The target was a bacterial DinB-like domain-containing protein. The site on it was a largely helical surface, with aromatic and aliphatic side chains set among charged ones and loops running alongside.

Target sequence: MESTIFRTLKNSIWSQFGASMDMLENAIEACPEQIWQGEKAFSHQAFHTLFFLDYYLTLKPVGFAPPSNFTYSEFGEEPPVEIFSKVEILDYLLFCKSKFEKLLSELNENLAEIRWINESKTMDYSILEILLYNLRHVQHHVGQLNLMLRQQIDDSPRWVYRYGIDPNFNS

Starting design, a 75-residue minibinder: MARPRREVTEEDRRILEERYARLQALLESGELSFEREAAVERTVDYARFALWAIARGRKTIPEAWFEQVRRFNLD

In silico complex, binder last:
């Protein structure tokens, strides 16, 4: 049986983490194809955001690689070899959403205390903390993407107050 | 060169559902090495995505992700 405060915590993370992913999706969808193809900055930033979203959602991060249809790692310093299409990037976002939803459905007080430790051991967080770290990272980059849109097309998507999908763990 | 996409059929959905269930049972067995468990978990993620996408009306999915689920060695 979960405590009342832990259930509130799960619902809050669901609502706000999910909202950040919806804002990311909205920014990607709003980017005109001309901007997506013409300057790598937007599409590269979108991929960067998704790569680390996926990474920080992976409970056992050592040996992490993106899904097999992506041909490079953000851990390297080399520039990307190719531009991924908007469809491919949106697929990756849906992949991450499904991972997030599963993780939250399984999250309990014990799992929240498990350590998330990267390969170099420079990061050592509880699963609860890496979820908050991840949310902060996603939202940071959503802000950058929205700024790019405002600068280039004088518009950006509206703020999302909460995730548009109800949680799968309250019932 | 465009990365291939698969038009999802009803048979594809059935394959994904069957293998998703078997992969989850494999994880629950408690018999996997660390590396094997990570590979199984990633394959579960591909299957979950595909089923999640199909349920939401997506008509195509990445071919490579479907094939990973279909070909994954359950032994």

All structures and outcomes here were computed, and none rests on a binding measurement. Each candidate was made from the template, meaning the best design so far, and compared with it. Replacements are always in the binder.

## Candidate 1: R5D, E41M, Y46F, F49L

R5, on the binder's first strand, lay against target V87 and paired with D91. In the second helix, E41 grazed target K60, Y46 rested on P67 and F95 while hydrogen bonding to the S68 backbone, and F49 covered L94 and F95.

Together, the replacements were predicted to weaken binding greatly, and no reliable pose emerged. Possible costs included an acid facing target D91, a missing tyrosine hydroxyl and a smaller side chain at binder position 49, but these could not be separated.

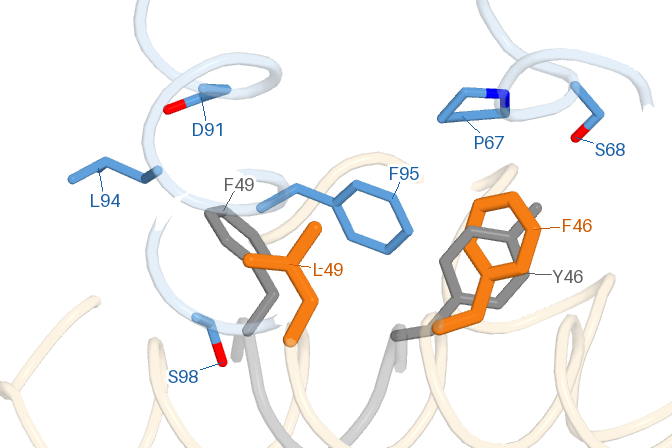
Y46F and F49L near target P67, S68, L94 and F95, with old side chains gray, new ones orange and target residues blue. In every panel, a dashed line is a polar contact in that particular model; a bond that most other predictions lack is treated as absent in the text.

## Candidate 2: R3S, E37Y

The binder's loop residue R3 formed salt bridges with target E82 and E88 and touched N69 and F84. E37, in its second helix, paired with target K60.

Predicted binding weakened. The serine kept hydrogen bonds and packing with target E88 only, and the tyrosine leaned on K60. Giving up charge pairs at both positions was a plausible cause.

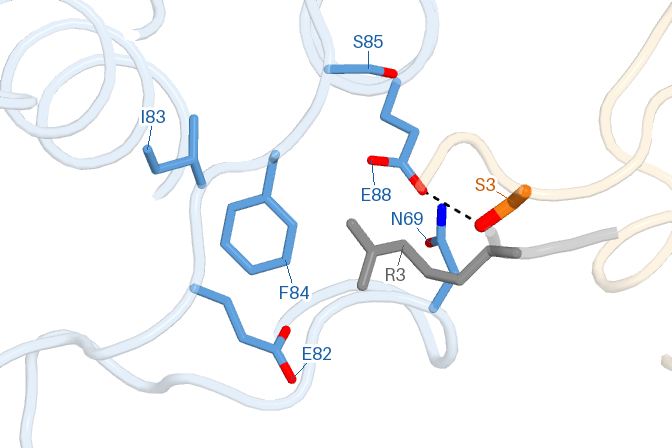
R3S beside target N69, E82, F84 and E88.

## Candidate 3: Q24M, Y46A, F49M, R58Y

Q24, in the binder's first helix, only brushed target K102. Y46 and F49 covered the patch of target P67, L94 and F95, and the loop residue R58 paired with target D91.

This set was predicted to weaken binding severely, leaving the binder's placement uncertain. Stripping two rings from the hydrophobic patch probably hurt, though the other replacements may have contributed.

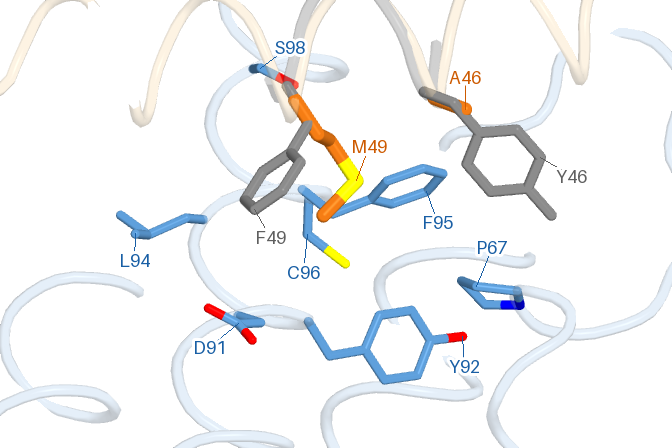
F49M and Y46A overlaid on the template's pose, near target P67, L94 and F95.

## Candidate 4: E37K, P62N

Binder E37 had its salt bridge to target K60, and P62, on the second strand, sat against target D91.

A large loss of binding was predicted, with no dependable complex to inspect. The new lysine may have repelled target K60, or losing the proline may have loosened the binder's local backbone.

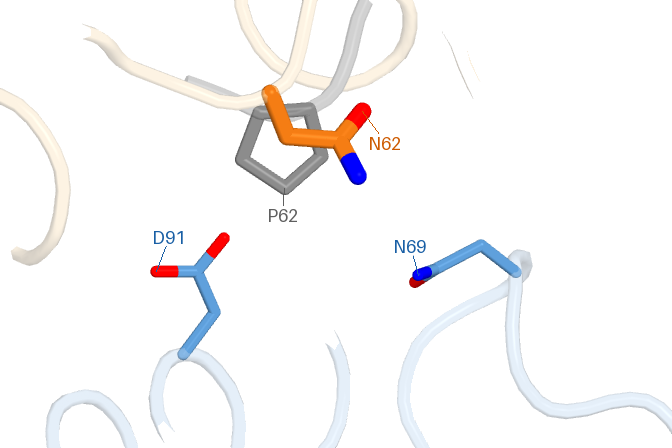
P62N next to target N69 and D91.

## Candidate 5: E37L, E41W

These binder glutamates, a helical turn apart, both faced target K60. E37 paired with it, while E41 hardly reached it.

The double replacement was predicted to weaken binding sharply, and the model settled on no clear pose. Removing both acids beside a lysine, or fitting in a bulky indole, could have been responsible.

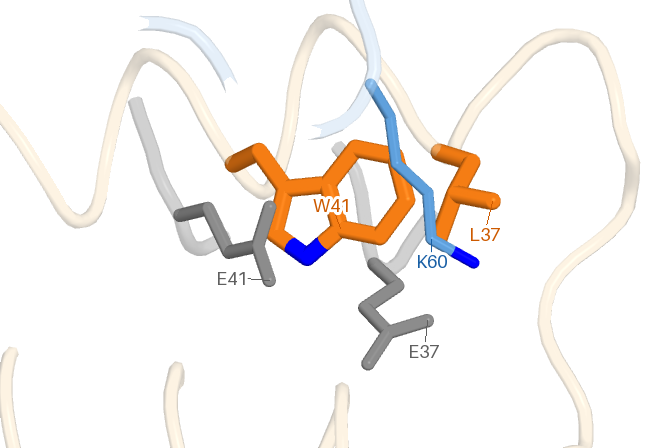
E41W and E37L with target K60.

## Candidate 6: W65I

W65, in the binder's third helix, spanned target P67, N69, D91 and F95 and hydrogen bonded to N69.

On its own, this replacement was predicted to weaken binding a great deal. Isoleucine reached only target N69, and hydrogen bonds from binder R42 to the target A65 backbone and from binder W52 to target E101 also disappeared. The broad indole seemed to tie the target's loop and helix into one binding surface.

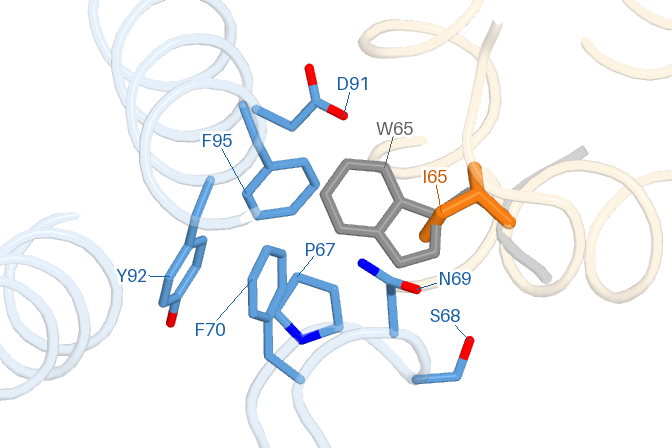
W65I among target P67, N69, D91 and F95.

## Candidate 7: F49V

Binder F49 laid its ring over L94 and F95 on the target helix.

With valine there, predicted binding was much weaker. It still touched both residues and added target S98, while new hydrogen bonds joined binder R48 to target S98 and binder Q68 to target S68. However, binder W65 lost its hold on target P67 and its hydrogen bond to N69, and binder R42 lost its backbone hydrogen bond. The smaller side chain probably shifted how the binder sat.

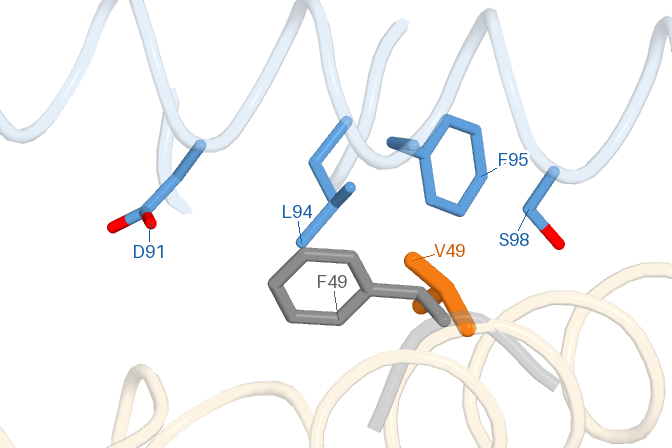
F49V facing target L94, F95 and S98.

## Candidate 8: Q68E

Q68, in the binder's third helix, had no lasting contact with the target.

The replacement was predicted to strengthen binding, and this candidate became the template. The glutamate hydrogen bonded to target S68. A carboxylate is a stronger acceptor than an amide, which likely helped secure the edge of the target loop.

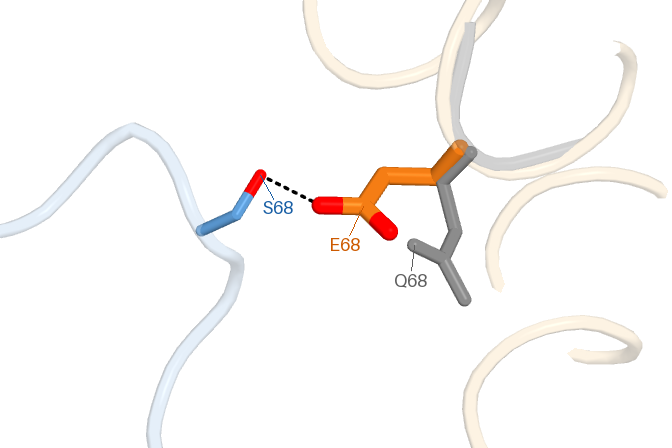
Q68E beside target S68.

## Candidate 9: W65I

This replacement was now made alongside binder E68. The tryptophan still bridged target P67, N69, D91 and F95.

The model again predicted weaker binding. Isoleucine touched only target N69, and binder E68 lost its hydrogen bond to target S68, although binder R48 gained contact with target S98. The loop-edge bond thus appeared to depend on support from the tryptophan.

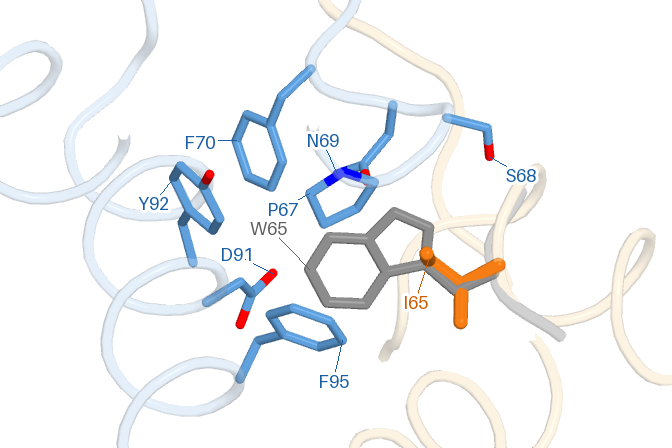
W65I with target P67, S68, N69 and F95.

## Candidate 10: W65F

Besides its broad packing, binder W65 supplied a hydrogen bond to target N69.

Phenylalanine was predicted to weaken binding substantially. It kept target P67 and F95 but lost N69 and D91, suggesting that the indole's reach and NH group mattered beyond simple aromaticity. The contacts did not explain why it fared worse than isoleucine on this template.

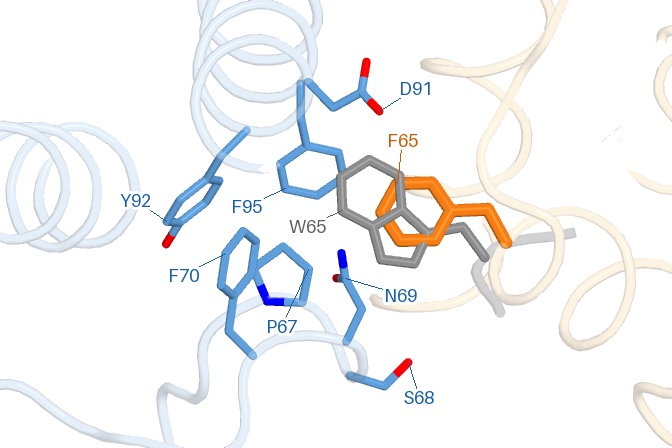
W65F near target P67, N69, D91 and F95.

## Candidate 11: E41S, W65L

Binder E41 made only glancing contact with target K60, whereas W65 was lodged between the target's loop and helix.

Binding was predicted to weaken drastically, and no trustworthy pose remained. Given the single replacements at binder position 65, the leucine was the likelier cause, though the serine was not tested alone.

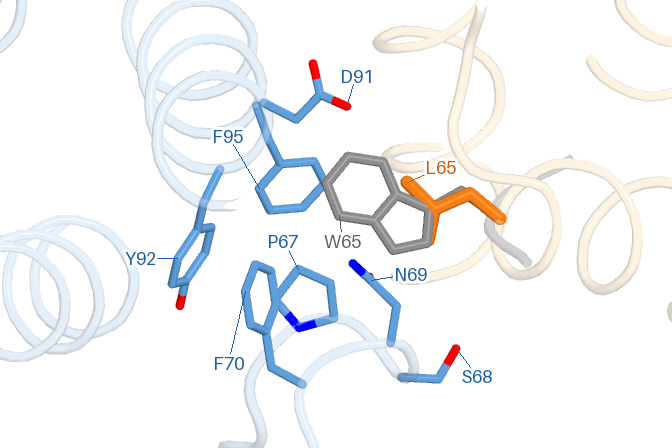
W65L by target P67, N69, D91 and F95.

## Candidate 12: A2D, R3L, R5D, F49W

Near the binder's N-terminus, A2 skimmed target E88, R3 engaged N69, E82 and E88, and R5 contacted V87 and D91. Binder F49 covered target L94 and F95.

The prediction was for far weaker binding, without a well-defined complex. Removing two arginines and adding two acids beside an acidic target patch probably created repulsion. The larger ring could not be judged separately.

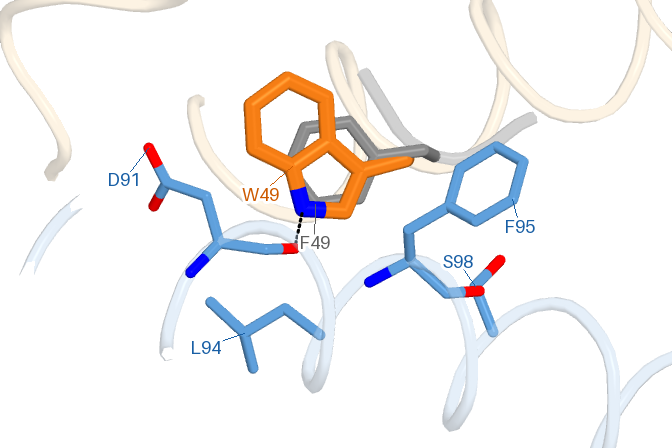
F49W opposite target L94, F95 and S98.

## Candidate 13: E31R, E37S, E41S, W65L

The binder's loop residue E31 had no persistent partner. E37 paired with target K60, E41 grazed it, and W65 occupied its site around target P67 and F95.

These replacements were predicted to weaken binding markedly. Binder S37 hydrogen bonded to target K60 and binder F34 moved against it, but the other three new side chains made no stable contact. Binder P62 let go of target D91, and binder E68 of target S68. Losing the tryptophan probably contributed, along with the missing salt bridge.

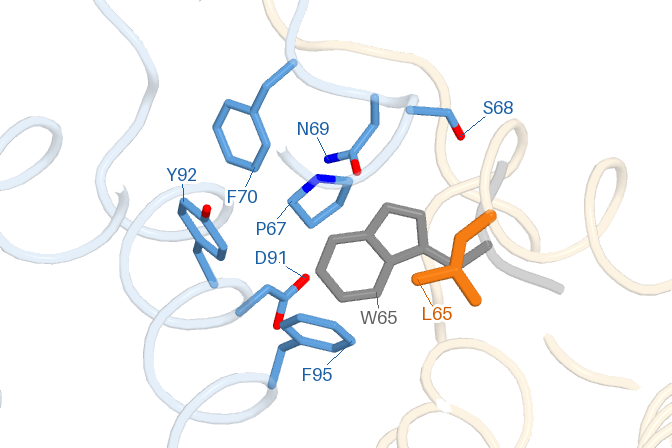
W65L with target P67, S68, N69, D91 and F95.

## Candidate 14: R3K, R42I, P62H, E68H

Binder R3 held target N69, E82 and E88, while R42 had no steady partner in this template. Binder P62 touched target D91, and binder E68 hydrogen bonded to target S68.

Predicted binding weakened steeply, and the pose was unresolved. Lysine preserved the charge at binder position 3, but the set altered several contact points and removed a helpful glutamate, so no single cause stood out.

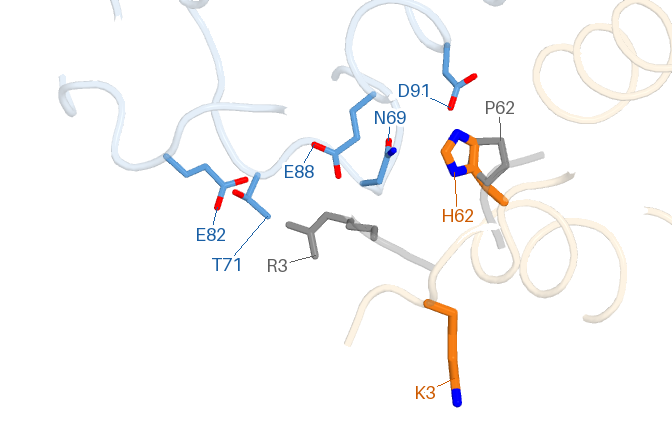
R3K and P62H superimposed on the template's pose, near target N69, E82, E88 and D91.

## Candidate 15: R13L, R48Y

R13, in the binder's first helix, made no regular target contact. R48, in the second, lay against target K102.

The pair was predicted to strengthen binding and was carried into the template. The leucine stayed out of the interface, while the tyrosine rested on target S98 and K102. Binder F49 also reached target S98, and binder R42 paired with target D54, despite coming near the like-charged K99. A neutral ring plausibly suited the lysine's hydrocarbon stem better than another positive charge, though R48Y was not isolated.

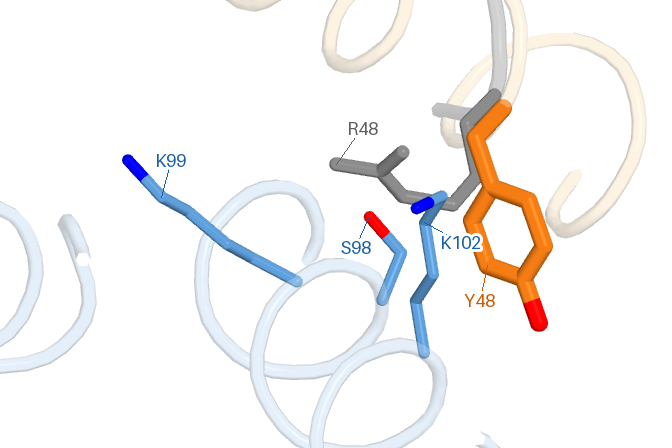
R48Y alongside target S98, K99 and K102.

## Candidate 16: P4E, E10P, Q24E, E41M

Binder P4, in the opening loop, and E10 and Q24, in the first helix, lacked steady target contacts. In this template, binder E41 formed a salt bridge with target K60.

Stronger binding was predicted, so all four replacements were kept. Binder E24 paired with target K102, although it also approached E106, and binder M41 spread over target L59 and K60. E4 and P10 made no lasting contact. Binder A2 gained packing on target N69 as R3 lost its hydrogen bond to that residue's backbone.

The new charge pair and hydrophobic contact were plausible contributors. E41M had also been in candidate 1, a reminder that a group's outcome says little about each member.

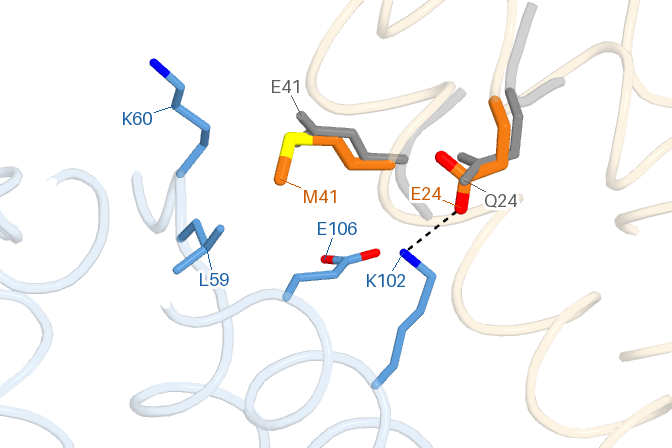
E41M and Q24E with target L59, K60, K102 and E106.

## Candidate 17: R5M, R42H

Binder R5 paired with target D91. Binder R42 paired with target D54, hydrogen bonded to the A65 backbone and lay on F95, close to K99.

The two replacements were predicted to weaken binding heavily, with no credible pose. Neither new side chain offered arginine's long reach and dependable positive charge, so both salt bridges were probably lost.

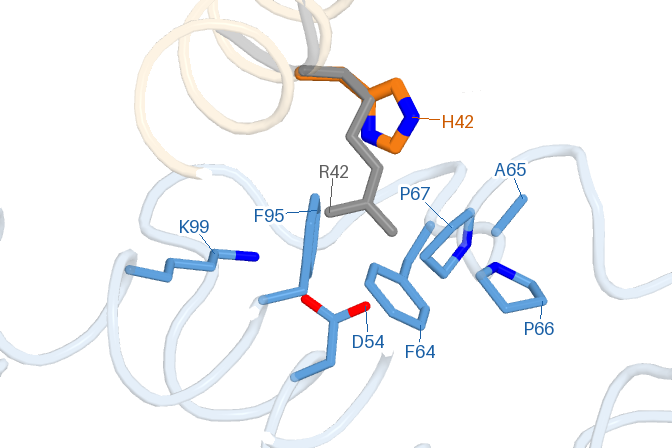
R42H laid onto the template's pose, near target D54, A65, F95 and K99.

## What the predictions favored

Candidate 16 was the best design, predicted to bind far more strongly than the start through a confidently modelled interface. It carried P4E, E10P, R13L, Q24E, E41M, R48Y and Q68E.

Final sequence: MARERREVTPEDLRILEERYARLEALLESGELSFEREAAVMRTVDYAYFALWAIARGRKTIPEAWFEEVRRFNLD

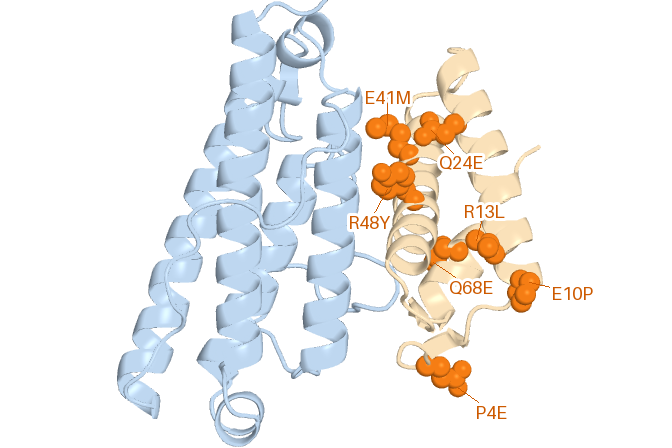
The final complex, with the target pale blue, the binder pale orange and side chains that differ from the start as orange spheres.

The predictions favored an aromatic core over target P67, L94 and F95. The clearest evidence was for tryptophan at binder position 65 and phenylalanine at 49, where every single replacement reduced predicted binding. Binder Y46 and W52 completed that core, although neither was tested alone.

Around it, the favored binder had arginines at 3, 5 and 42 facing target E82/E88, D91 and D54, and glutamate at 68 for target S68. Grouped replacements also supported binder Y48 and E24 around target K102, and M41 on target L59 and K60 with binder E37 retained nearby.

The changes to avoid were shrinking the core aromatics and, on less direct evidence, removing those arginines or placing acids opposite the target's acidic patch. New contacts at the rim were favored when the core stayed intact.